# Mutations in a nanobody designed against a bacterial VapC toxin

The target was a bacterial VapC family toxin from a type II toxin-antitoxin system.

Target sequence: MKYLVDTNVCIFLMKNTYPAMTRRFLSMDPSDFYISSVTLYELEYGAEKSKWGERNRNNLMLFLSPFSIIPFDSNDAYYAGKIRNYLEEKGTLIGPYDIQIAAQGLARNMVVLTHNVDEFKRVPDLKTEDWVA

Starting nanobody binder, numbered sequentially: QVQLVESGGGLVQAGGSLRLSCAASGFTFSIFLMAWYRQAPGKEREWVAAIVVFIGSTRYADSVKGRFTISRDNAKNTVYLQMNSLKPEDTAVYYCNVEILRSGMDFDDYWGQGTQVTVSA

Structure prediction before any mutation:
Amino acid sequence: MKYLVDTNVCIFLMKNTYPAMTRRFLSMDPSDFYISSVTLYELEYGAEKSKWGERNRNNLMLFLSPFSIIPFDSNDAYYAGKIRNYLEEKGTLIGPYDIQIAAQGLARNMVVLTHNVDEFKRVPDLKTEDWVA
Amino acid sequence: QVQLVESGGGLVQAGGSLRLSCAASGFTFSIFLMAWYRQAPGKEREWVAAIVVFIGSTRYADSVKGRFTISRDNAKNTVYLQMNSLKPEDTAVYYCNVEILRSGMDFDDYWGQGTQVTVSA
């Protein structure tokens, strides 16, 4: 099973906010987990605006080292366009970065690991899981 | 009252081994990363090795790869630095570093007092 870890779950893991989630994550093969380049951008921004930017970026890179980073490519863009139009027609638009992550989830047949289920479940056929217990 | 207790330093002959320990206590936030740094006389403090506590990923400075191994015991909030094939250039005060992610991407760090490692020719 391939998991696409969203930005908030990355933060939860880094802070060990939900220890049961962290234990479940640690029980699994790290090669099953993927990080979107969109999530990387959000995390890089967070590190850049922080007091200790360079050190915080180094810490981020160490945390991310077991994960595969997936780029947002042209096929992902195709899915993102379809998702955005569908959600606009329904009046249930979600954030532009969430659309891009959802598009990668669909295009690549990945389960989006998120605590923001209400947003991602608006995307048809998208597999989501919430490990916050 | 945060405490970092380092141990295991000493005098050793070149080619020998030492195991450093750093036990962390008094932290109210989850520890993200524990690391070892070293400072030789007249030089700047340099990074040696780090471990992300909950996922166990590790990284080493090029000068120690293959000779040093960082490991953790999460039940004790303790990290170890196994130093093998020691060289005189490894002589330094070794410092334990703990990093905590507070809010956003802001890390705070805490430092131990250091433990002397001396490698004789």

All structures and binding outcomes described here were computed, not measured.

Variant 1. Leu33→Ile, in the binder's CDR1, was predicted to weaken binding. Leu33 had only grazed target Asn59 and Leu62, and the isoleucine variant could not be placed reliably on the target. Such faint contacts did not explain the loss, and the starting design was retained.

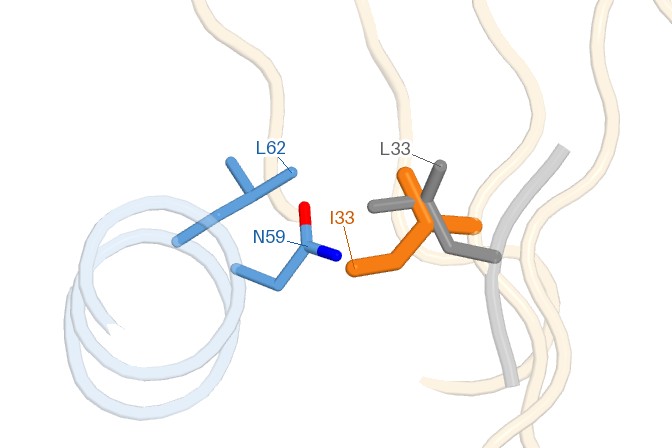
Leu33→Ile near target Asn59 and Leu62, with the old side chain in gray, the new one in orange and target residues in blue. Dashes in these pictures mark polar contacts in a single prediction; the discussion ignores those that don't recur across predictions.

Variant 2. With Phe32→Tyr in CDR1, computed binding went down. Phe32 had rested against target Met14, Asn59 and Phe63, whereas the variant's binding mode was uncertain. The added hydroxyl may have been hard to accommodate in this largely nonpolar site. Phe32 stayed.

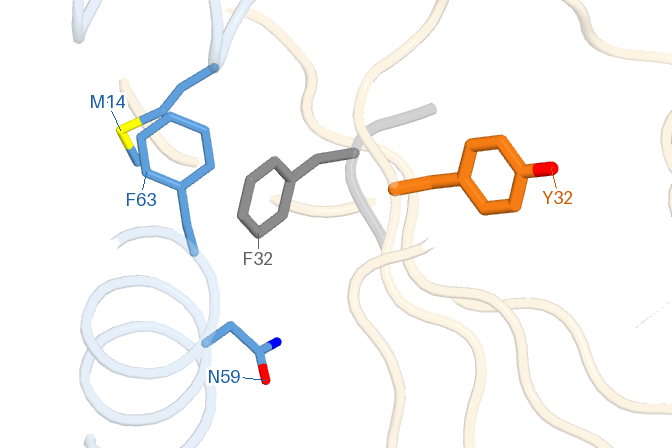
Phe32→Tyr with target Met14, Asn59 and Phe63.

Variant 3. Phe107→Leu, in CDR3, increased predicted affinity and was carried forward. The phenylalanine had lain against target Asn56 and Asn59, with a backbone hydrogen bond to Arg55. Leucine instead contacted target Trp52 and Arg55, and its backbone bonded to Trp52. Elsewhere, binder Leu33, Val52 and Arg59 gained packing against target Asn59, Phe63 and Leu62, respectively, while binder Met105 lost touch with target Leu60. The smaller side chain may have let the surrounding interface settle more closely.

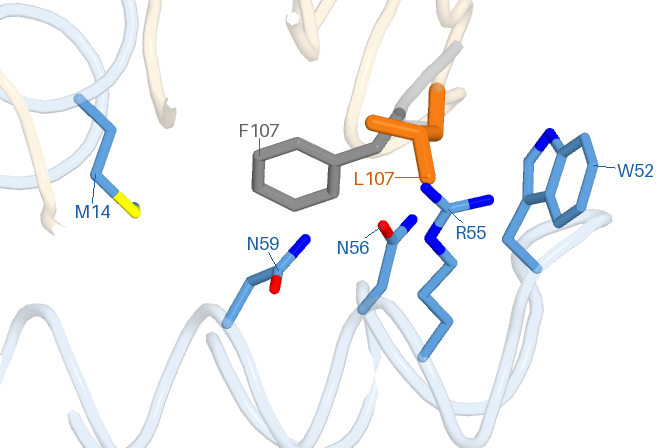
Phe107→Leu with target Trp52, Arg55, Asn56 and Asn59.

Variant 4. Phe32→Met lowered predicted affinity sharply relative to the new best design so far. The ring's contacts with target Met14, Asn59 and Phe63 gave way to an uncertain pose, and the mutation was dropped. Methionine is nonpolar but flexible, so together with the tyrosine result this suggested a preference for a rigid ring without a polar tip.

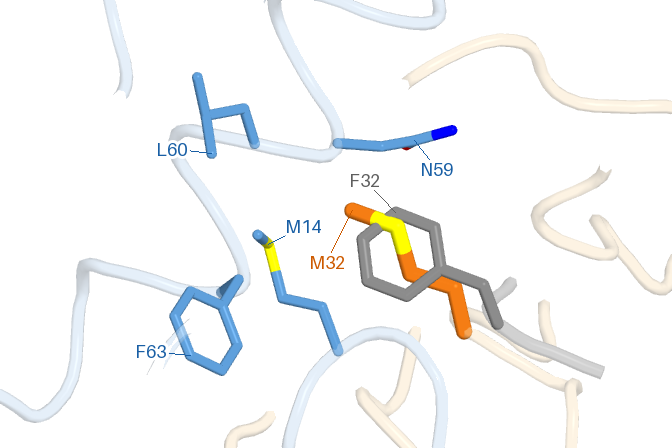
Phe32→Met with target Met14, Asn59, Leu60 and Phe63.

Variant 5. Leu101→Ala, in CDR3, was expected to hurt binding badly and was not kept. Leu101 had covered target Met14 and Lys15, and no dependable complex emerged with alanine. A methyl group was probably too short to bury the methionine and the hydrocarbon stem of the lysine.

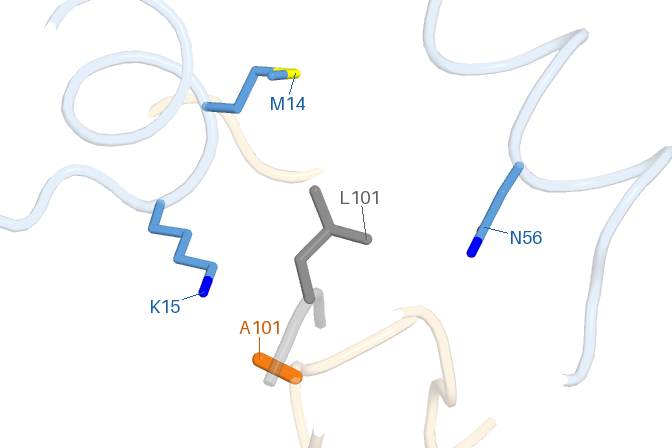
Leu101→Ala, overlaid on the earlier design's pose, with target Met14, Lys15 and Asn56.

Variant 6. After Val52→Phe in CDR2, computed binding fell steeply. The binder's valine had fitted against target Leu62 and Phe63, but the variant had no well-defined position on the target. Both side chains are hydrophobic, so the likely problem was a ring too large for the space. Valine was retained.

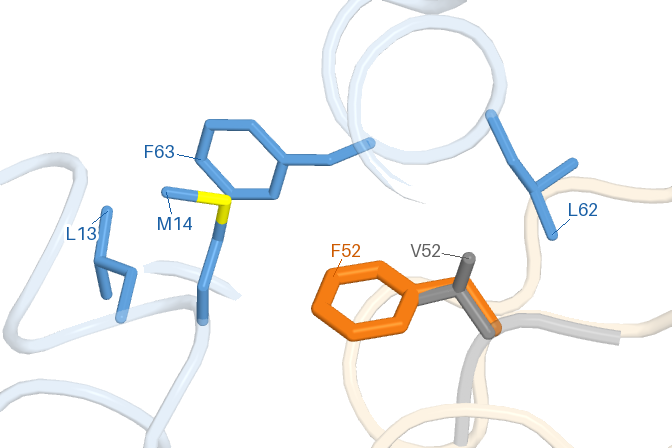
Val52→Phe with target Leu13, Met14, Leu62 and Phe63.

Variant 7. Ile55→Asp, also in CDR2, was predicted to weaken binding greatly and was discarded. The isoleucine had sat on target Phe63 and Pro66, and with aspartate the docking became unreliable. A carboxylate on this nonpolar patch would presumably give up its surrounding water without finding a compensating partner.

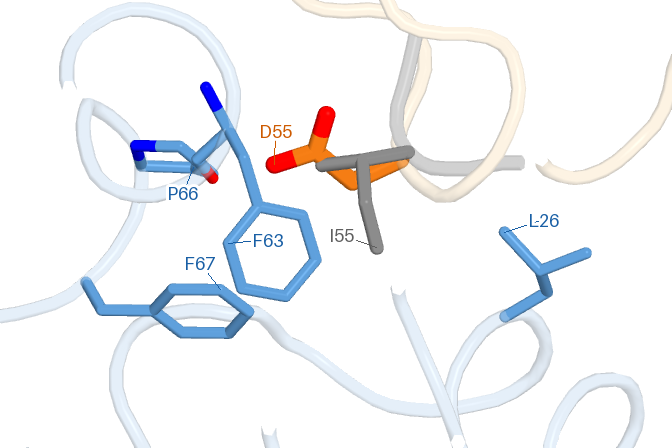
Ile55→Asp, overlaid on the earlier design's pose, with target Leu26, Phe63, Pro66 and Phe67.

Variant 8. Arg102→Gln, in CDR3, caused a large decrease in predicted affinity, so arginine stayed. Arg102 had hydrogen-bonded to target Lys15 through its backbone, and the variant yielded no trustworthy pose. Glutamine has the same backbone atoms, so that contact did not explain the result.

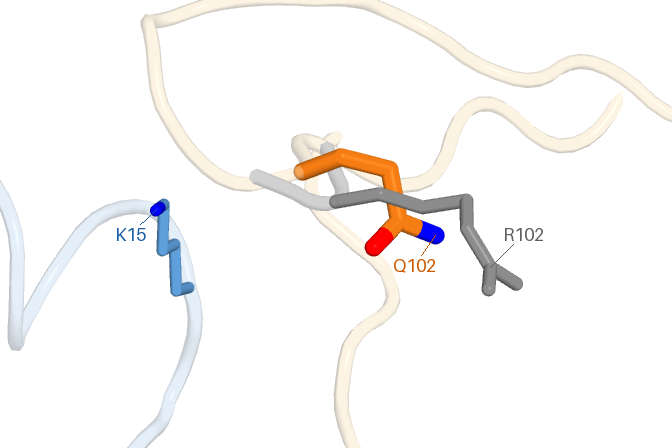
Arg102→Gln with target Lys15.

Variant 9. With Met105→Ser in CDR3, computed binding went far down. Met105 had reached target Gly46 and Ala47 while its backbone bonded to Asn56, and the serine variant could not be docked with confidence. Small residues such as glycine and alanine leave room on a helix surface that a long nonpolar side chain can fill, and serine probably left it empty. Met105 was kept.

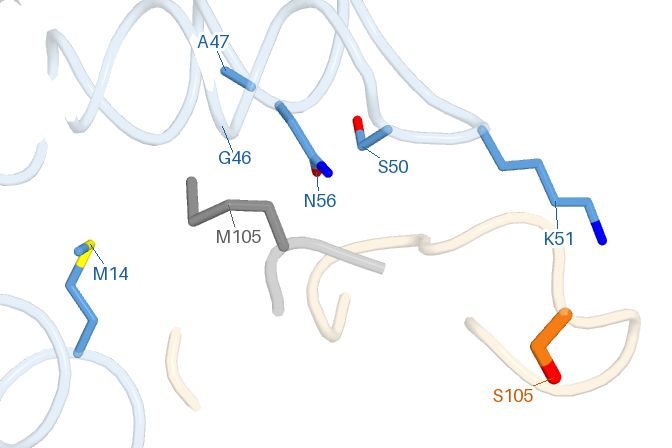
Met105→Ser, overlaid on the earlier design's pose, with target Met14, Gly46, Ala47, Ser50 and Asn56.

Variant 10. Phe54→Ser, in CDR2, was predicted to strengthen binding and joined Leu107 in the best design so far. Phe54 had leaned on target Asn16 and Thr22. Serine kept the Asn16 contact and formed a hydrogen bond to the backbone of target Leu13. Binder Met105 also regained target Leu60, although binder Ser57 lost its hydrogen bonds to target Ser65 and the Leu62 backbone. A small hydrogen-bonding residue apparently suited this polar spot better than a bulky ring.

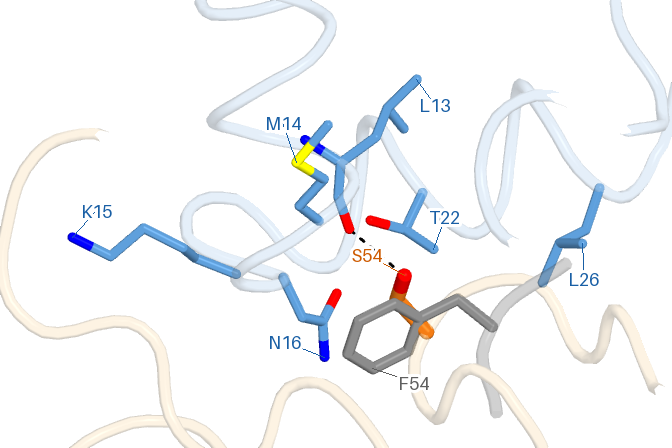
Phe54→Ser with target Leu13, Asn16 and Thr22.

Variant 11. Arg59→Val, in the binder's CDR2, made predicted affinity fall and was not adopted. Both arginine and valine touched target Leu62, and binder Leu107 even gained packing against target Arg55. The contacts therefore offered no clear reason for the decline.

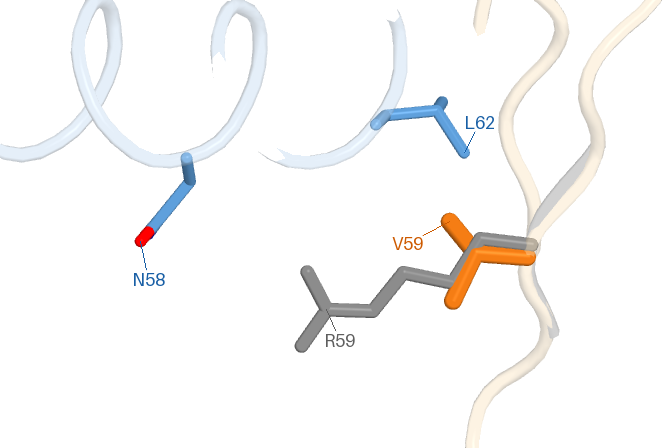
Arg59→Val with target Asn58 and Leu62.

Variant 12. With Asp109→Glu in CDR3, predicted affinity rose markedly, and this variant became the best design so far. Both acids formed a salt bridge with target Arg55, but the surroundings changed. Binder Glu99 gave up its own salt bridge to Arg55 and instead packed against and hydrogen-bonded to target Asn56. Binder Met105 exchanged target Leu60 for Leu43. Glutamate's extra methylene may have allowed the charges to pair while the rest of CDR3 took up a better position.

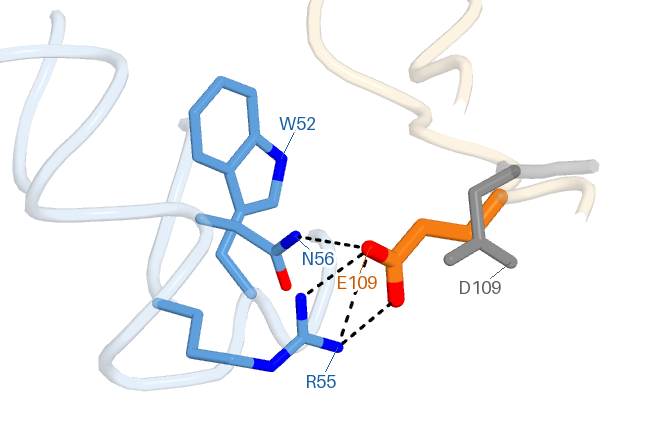
Asp109→Glu with target Trp52, Arg55 and Asn56.

Variant 13. Arg59→Val, now alongside Glu109, was expected to hurt binding severely and was again dropped. Contact with target Leu62 persisted, but binder Phe32 lost target Trp52, and framework Tyr37 lost its packing against target Arg55. Binder Glu99 traded its hydrogen bond with target Asn56 for the Arg55 salt bridge, while the Met105 backbone bonded to Asn56. Both valine results were consistent with the long arginine helping to hold the binder's orientation, although that role remained an inference.

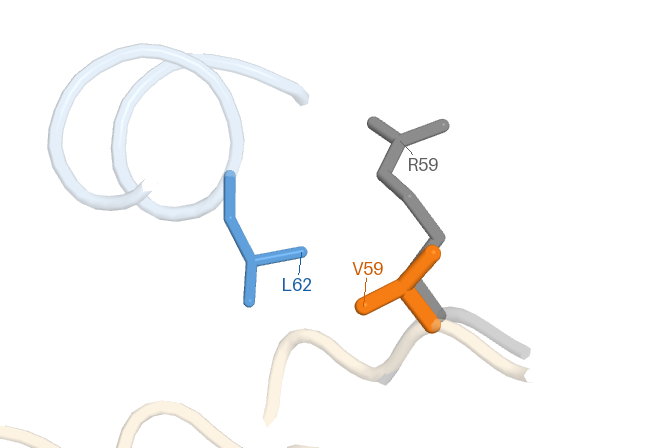
Arg59→Val in the Glu109 background, with target Leu62.

Variant 14. Leu33→Ile, repeated on the best design so far, left computed binding essentially unchanged and was not carried forward. Either isomer packed against target Asn59. The penalty seen in variant 1 thus depended on the background, perhaps because the revised interface tolerated a small change in shape more easily.

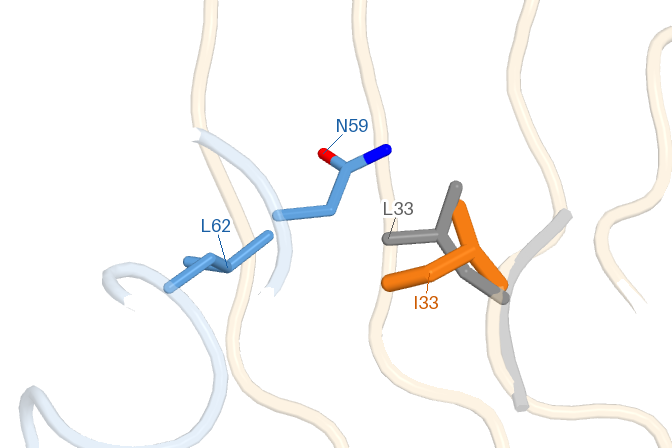
Leu33→Ile in the Glu109 background, with target Asn59 and Leu62.

Variant 15. Phe29→Ser, in CDR1, made no appreciable difference to predicted affinity. Neither side chain contacted the target persistently, which probably explained why so large a chemical change mattered so little. Phe29 was retained.

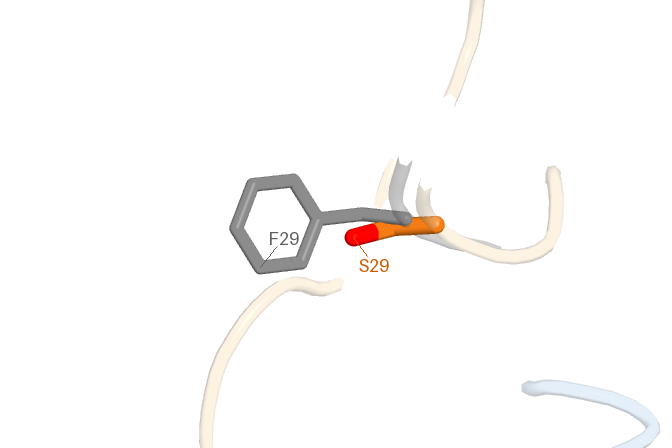
Phe29→Ser, with no target residue close enough to be drawn.

The best design overall was variant 12, which combined Phe54→Ser, Phe107→Leu and Asp109→Glu. Its interface was modelled with confidence, and its predicted binding was far stronger than that of the starting design.

Final sequence: QVQLVESGGGLVQAGGSLRLSCAASGFTFSIFLMAWYRQAPGKEREWVAAIVVSIGSTRYADSVKGRFTISRDNAKNTVYLQMNSLKPEDTAVYYCNVEILRSGMDLDEYWGQGTQVTVSA

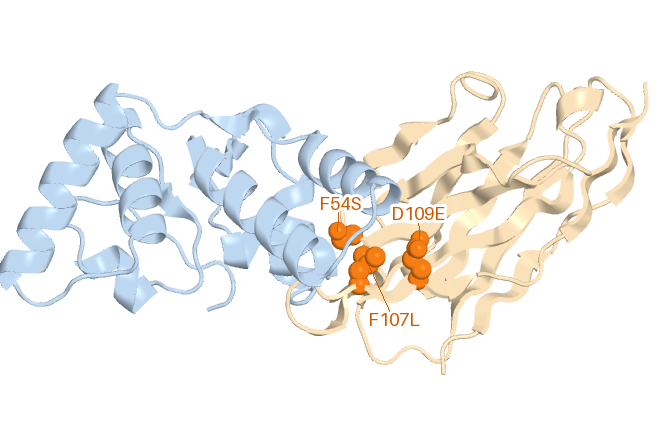
The final complex, with the target in pale blue, the binder in pale orange and side chains that differ from the start as orange spheres.

Against this target, the predictions favored a closely fitted nonpolar core. Binder Phe32 and Leu101 covered target Met14 and reached Trp52, the long Met105 extended to target Leu43, Gly46 and Ala47, and Leu107 was preferred to phenylalanine beside Trp52. In CDR2, the compact Val52 met target Leu62 and Phe63, while Ile55 lay on target Phe25, Leu26, Phe63 and Pro66.

Around that core, the predictions favored well-placed polar groups: serine at binder position 54 for the target's Leu13 backbone, and glutamate at 109 for target Arg55, with binder Glu99 bonding to target Asn56 and Asn59. Arginine was preferred to the replacements tried at binder positions 59 and 102, for less certain reasons. The predictions argued against tyrosine or methionine at binder position 32, a bulky ring at 52, a negative charge at 55, and short side chains at 101 or 105.